User: Which surface of the Rhodococcus DUF7352 domain-containing protein does this nanobody cover?

Target sequence: MTIRTRVHRTEIPITDETVQTLRGYRRAIAVAPSRRAPTECLEVWYECADIDEDMTVRFHVHGTGHPFTHDRINAPHVGTVFTHDSQLVWHVYAEYPVSEALQ

Starting nanobody: EVQLVESGGGVVQPGGSLRLSCVASRIIVSISYMAWYRQTPGNQRDWLATIGSDGNLAYADSVKGRFTVSRDNAKNTVYLQMNSLRPEDTALYYCRDIGKSYWGQGTLVTVSS

Backbone model:
């Protein structure tokens, strides 16, 4: 059988760390200020497979000058976004996903 | 447990000034992104100003030139200096650590004649 893949979207708050459970998640590919709440949230687009497997993904959001609290080797950079009329800059990272079935 | 405690609210006449304080515990203000918000009854909290860990400053258009955010790292405290106050500035004012999504209890500012 051929597994279909597609791009889905999620929303994360502008906070240091956010953990989400995303069905079939493979990798984050883009980030932007939230269209719904641009001062509070970011939108993240991710590639996923149409499979019945939940993946745990930890997102990191760091402002310029904020110390890193995670191992960058295991958390690829997703994007850098400007919010608050381009007055604030956020650097977004996503850890490699972990399958919840392996818990 | 992280706590943010706002103080300095009160009643002032239009054109007056107030200085709000936000004392933080169990987070380090100097390396955090700290922000001020305000809320009127029945409305969402409105972002006003942010001071970032690199010293970067951001202000909402409605308060630029009248409000100044600053910090005292030795006291682990963030300030909001509010000048040229107007009746529409009447609100409950909140301090927030954006990175941890922690909020204070708020301090009330009333601007009336």

Advisor: It covers a patch of strands and loops. The target's strands contribute G63, Q87, L88 and W90, while its loops supply I14 to D16, E40, T64 to P67, H84 and D85. Numbering runs sequentially along each chain, without an antibody scheme. All structures and binding outcomes here are computed predictions, and none has been measured.

User: Call the best design so far the parent. How does the nanobody swap G99→R rate for affinity: positive, negative or null?

Advisor: Strongly negative, by prediction. In the parent, G99 of CDR3 makes a backbone-to-backbone hydrogen bond with the target's D16. The mutant has no reliable docked structure, so its contacts are unknown. A long, charged arginine may be hard to fit here, even near an aspartate.

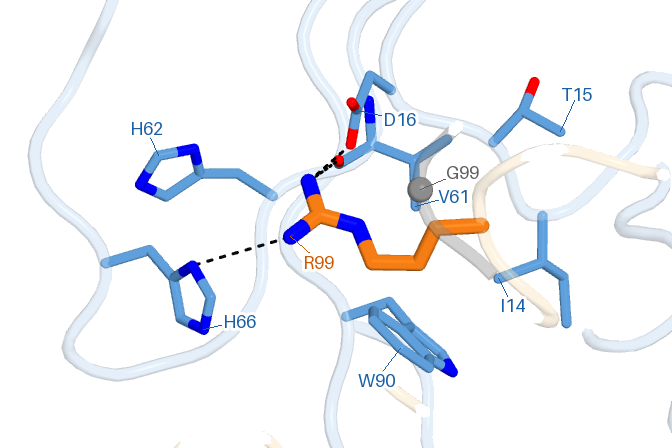
G99→R near the target's D16, H66 and W90, with the old side chain gray, the new one orange and target residues blue. These views use one predicted model apiece and draw its polar contacts as dashes; only those that persist from model to model count as bonds in the text.

User: If D54→S were made, would binding suffer?

Advisor: No, predicted binding improves. D54 in CDR2 rests against the target's T64, whereas serine only grazes it, and the nanobody's N56 loses its hydrogen bond to the backbone of target Q87. Those contacts don't explain the gain, though shedding a negative charge may help against a site with several acidic residues. This mutant becomes the parent.

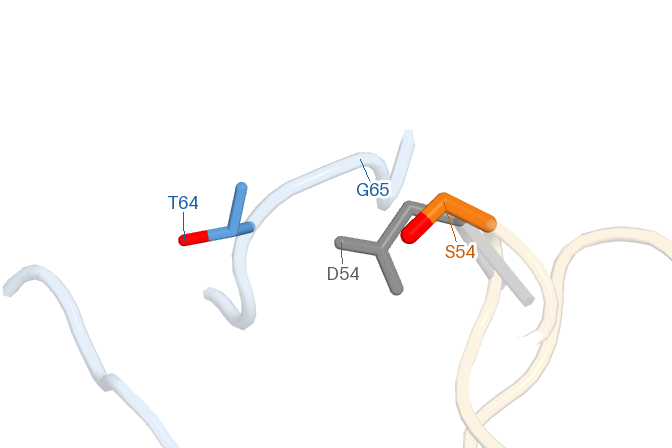
D54→S beside the target's T64 and G65.

User: Is the nanobody a worse binder after S53→V + R96→S + G99→A?

Advisor: Yes, it is predicted to bind far worse. In the parent, S53 of CDR2 lies against target G65, R96 of CDR3 forms a salt bridge with target E40, and G99 bonds to the D16 backbone. The mutant cannot be placed with confidence. Serine cannot replace that salt bridge, which makes R96→S a suspect, but no swap is isolated.

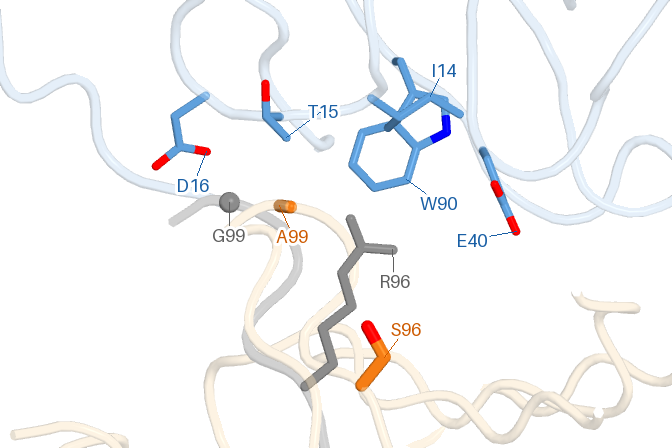
G99→A and R96→S with the target's D16, E40 and W90.

User: Is binding lost with A58→G?

Advisor: Yes, predicted binding declines sharply. A58 in CDR2 sits against the target's Q87 and L88, and with glycine no dependable complex emerges. Removing the methyl group probably costs a snug contact and loosens the backbone.

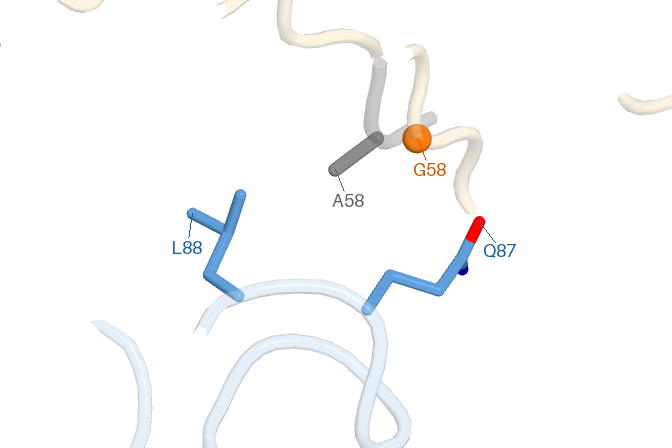
A58→G next to the target's Q87 and L88.

User: True or false: relative to the parent, Y59→S would favor binding.

Advisor: False; it is expected to disfavor binding heavily. Y59 in CDR2 hydrogen-bonds to target Q87 through its backbone, which serine could also do, so that contact doesn't account for the result. The mutant's placement is uncertain. Perhaps the ring supports the nanobody's own structure and holds this backbone in position.

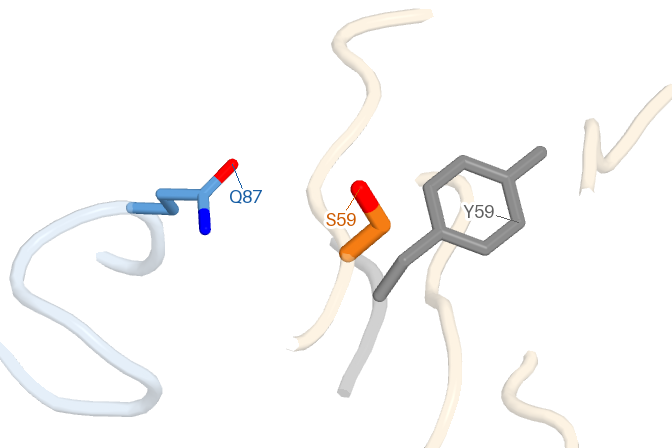
Y59→S near the target's Q87.

User: Does Y33→F make the nanobody a weaker binder?

Advisor: Yes, much weaker in the prediction. Y33 in CDR1 nestles against the target's G63, H66 and W90 and hydrogen-bonds to the T64 backbone. The mutant yields no trustworthy binding mode. Since phenylalanine lacks only the hydroxyl, that hydrogen bond is probably important.

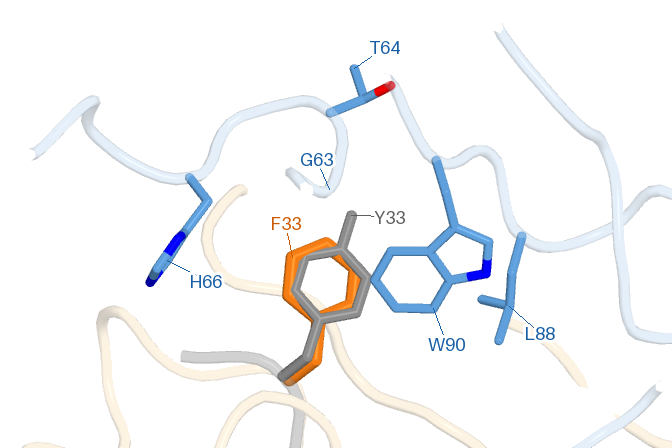
Y33→F among the target's G63, T64, H66 and W90.

User: How would you rate I31→D + I98→V + G99→L for affinity?

Advisor: Positive, according to the prediction. In CDR1, D31 leans on target P67 as isoleucine does. In CDR3, V98 only brushes target I14 and T15, where I98 packs against I14. L99 keeps the backbone bond to D16 and adds packing against the target's I14, T15, D16, H66 and W90, while the nanobody's K100 also settles against D16.

Leucine plausibly fills space that glycine leaves empty, but the swaps arrive together, so none can claim the credit. All three carry forward into the new parent.

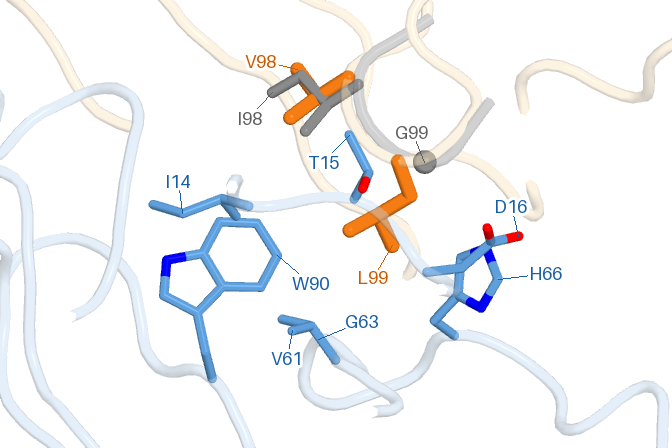
G99→L and I98→V with the target's I14, T15, D16, H66 and W90.

User: Would binding suffer if Y33→T were made?

Advisor: Yes, predicted binding suffers badly. Threonine still touches target W90 and hydrogen-bonds to H66 through both backbone and side chain, but tyrosine's packing on G63 and H66 and its bond to T64 disappear.

The wider interface shifts too. The nanobody's S53 gains a bond to the target's G65 backbone, V98 meets W90, and L99 trades H66 for V61, while framework Y37 loses hold of target E40. A short hydroxyl side chain apparently cannot substitute for tyrosine's reach and ring.

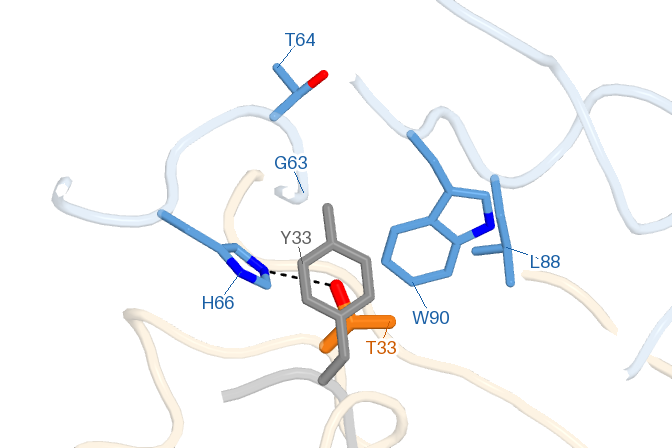
Y33→T among the target's G63, T64, H66 and W90.

User: Is the nanobody worse than the parent after L99→T?

Advisor: No, it is predicted to bind about the same. Threonine retains the backbone bond to target D16 and the packing on T15 and W90. It gives up packing on I14, D16 and H66, and K100 no longer rests on D16. A new side-chain hydrogen bond to D16 may compensate, suggesting that leucine's full bulk is optional. The parent keeps L99.

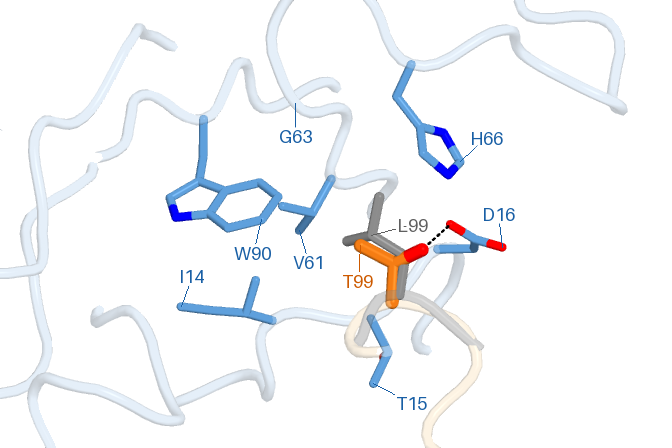
L99→T with the target's T15, D16 and W90.

User: Is binding lost with Y33→W + S54→T + S101→D?

Advisor: Yes, the computed decline is large. The parent's Y33 fits against target G63, H66 and W90 and bonds to T64, while S54 just skims T64 and S101 of CDR3 skims T15. No convincing complex is found for the mutant. Bulkier tryptophan, lacking the hydroxyl, is a likely cause given the other swaps at 33, though the other two changes may contribute.

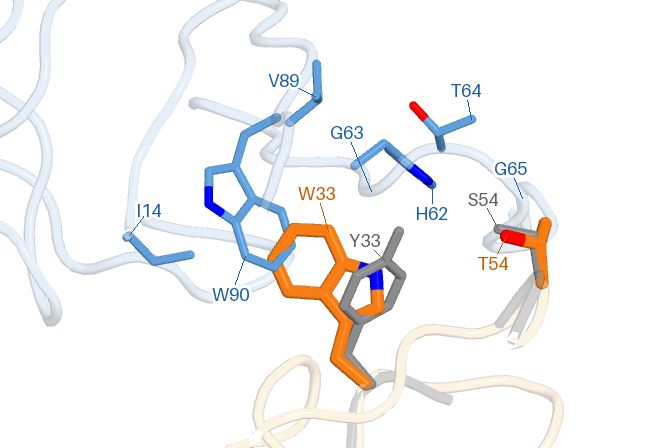
Y33→W and S54→T overlaid on the parent's pose, near the target's G63, T64, G65 and W90.

User: True or false: D31→T would favor binding.

Advisor: False; predicted binding is essentially unaffected. Threonine lies against target P67 as aspartate does, and adds a backbone hydrogen bond to H66 with no evident benefit. The P67 contact seems undemanding, since isoleucine makes it too. D31 stays.

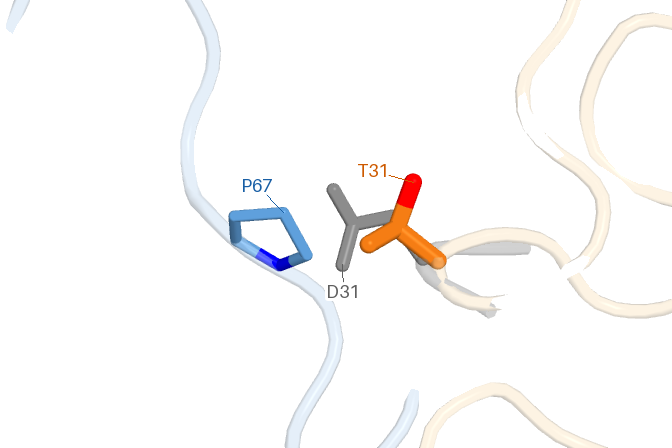
D31→T beside the target's P67.

User: Does Y33→R weaken binding?

Advisor: Yes, greatly, as modelled. The mutant has no credible docked arrangement to compare with tyrosine's contacts at target G63, T64, H66 and W90. Arginine has length and hydrogen-bond donors, but a flexible, charged chain probably suits this spot less than a rigid ring tipped with a hydroxyl.

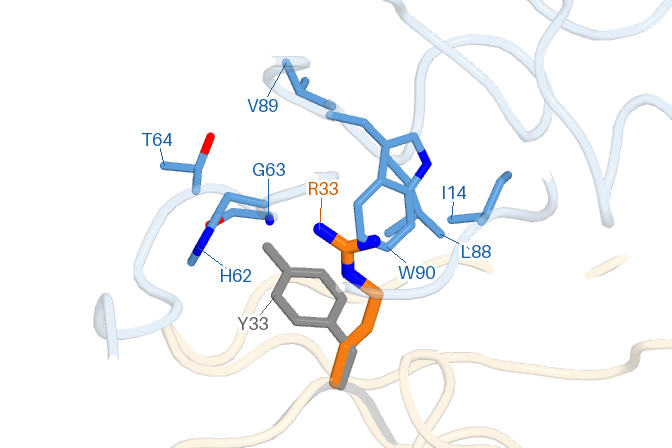
Y33→R overlaid on the parent's pose, near the target's G63, T64 and W90.

User: Is S53→G positive, negative or null for affinity?

Advisor: Null, going by the prediction. The parent's serine rests against target G65 and H66, whereas glycine makes a backbone hydrogen bond to H66. The nanobody's D31 also loses contact with P67, and L99 with H66. The gain and losses seem to balance, so the serine side chain looks dispensable. The parent is unchanged.

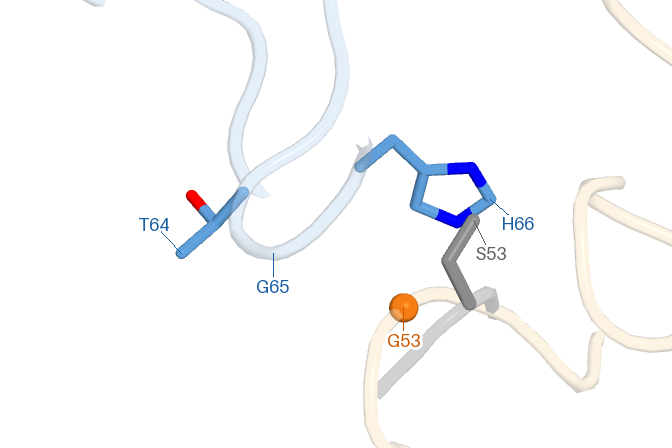
S53→G beside the target's T64, G65 and H66.

User: If S53→H + V98→R + L99→E were made, would binding suffer?

Advisor: Yes, a severe drop is predicted. In the parent, S53 meets target G65 and H66, V98 lightly touches I14 and T15, and L99 lies between I14, T15, D16, H66 and W90. The mutant's position on the target is unresolved. Glutamate would put a negative charge beside D16 and nonpolar side chains, and histidine or arginine might crowd the interface, but these effects can't be separated.

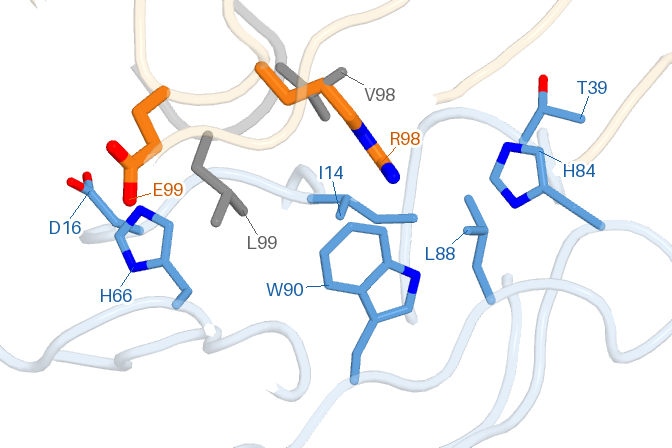
L99→E and V98→R overlaid on the parent's pose, near the target's I14, D16, H66 and W90.

User: Is the nanobody a worse binder after S32→R?

Advisor: No, it is expected to bind about as well. At this CDR1 position, serine and arginine alike make only glancing contact with target H66. The larger side chain probably extends into solvent. The parent retains S32.

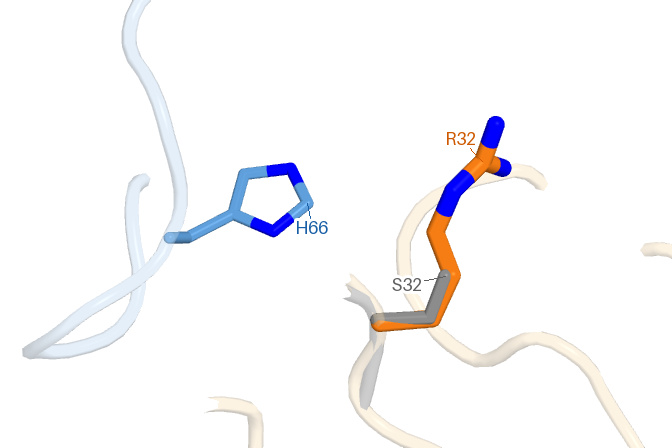
S32→R near the target's H66.

User: Is binding lost with S101→K?

Advisor: Yes, predicted binding declines. Serine hardly reaches target T15, while lysine packs against it, and the nanobody's L99 gains contact with target V61. The added contacts leave the decline unexplained, and show that more contact need not mean a better prediction. S101 stays.

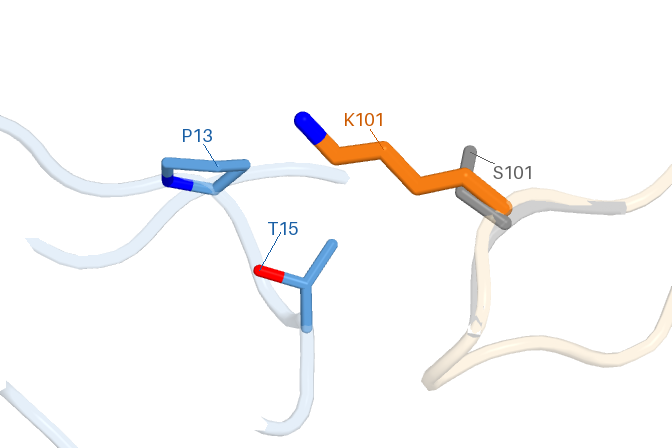
S101→K near the target's P13 and T15.

User: Which design is best overall, and what does this target want from a binder?

Advisor: The best carries I31→D + D54→S + I98→V + G99→L. It is predicted to bind far better than the starting nanobody, with a confidently modelled interface.

Final nanobody: EVQLVESGGGVVQPGGSLRLSCVASRIIVSDSYMAWYRQTPGNQRDWLATIGSSGNLAYADSVKGRFTVSRDNAKNTVYLQMNSLRPEDTALYYCRDVLKSYWGQGTLVTVSS

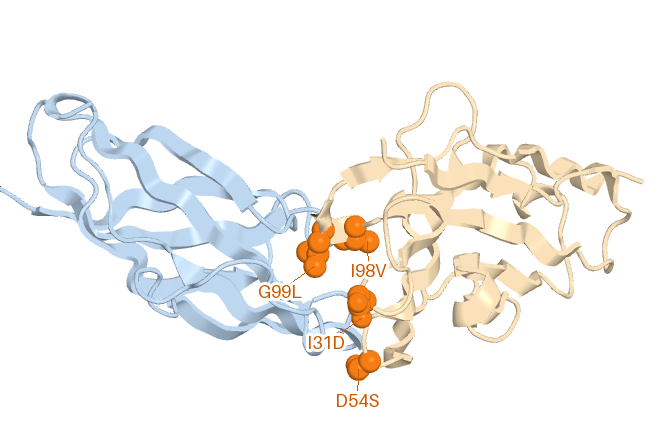
The whole final complex, with the target pale blue, the nanobody pale orange and side chains that differ from the start as orange spheres.

The predictions favor tyrosine at nanobody position 33, with its ring against the target's G63, H66 and W90 and its hydroxyl bonded to the T64 backbone. In CDR2, they favor alanine at 58 against target Q87 and L88, tyrosine at 59, and serine over aspartate at 54. At 99, they favor an uncharged, medium-sized residue such as leucine or threonine, which reaches target T15 and W90 while its backbone bonds to D16.

The best model also pairs the nanobody's R96 and Y37 with target E40, and K100 with D16, and sets W47 against H84 and T50 against L88, though no single swap tests these. Nanobody positions 31 and 32 appear tolerant, and 53 accepts serine or glycine.

The predictions argue against replacing Y33, trimming A58 or Y59, and putting lysine at 101. They also disfavor charge at 99, with arginine tested alone and glutamate only in combination.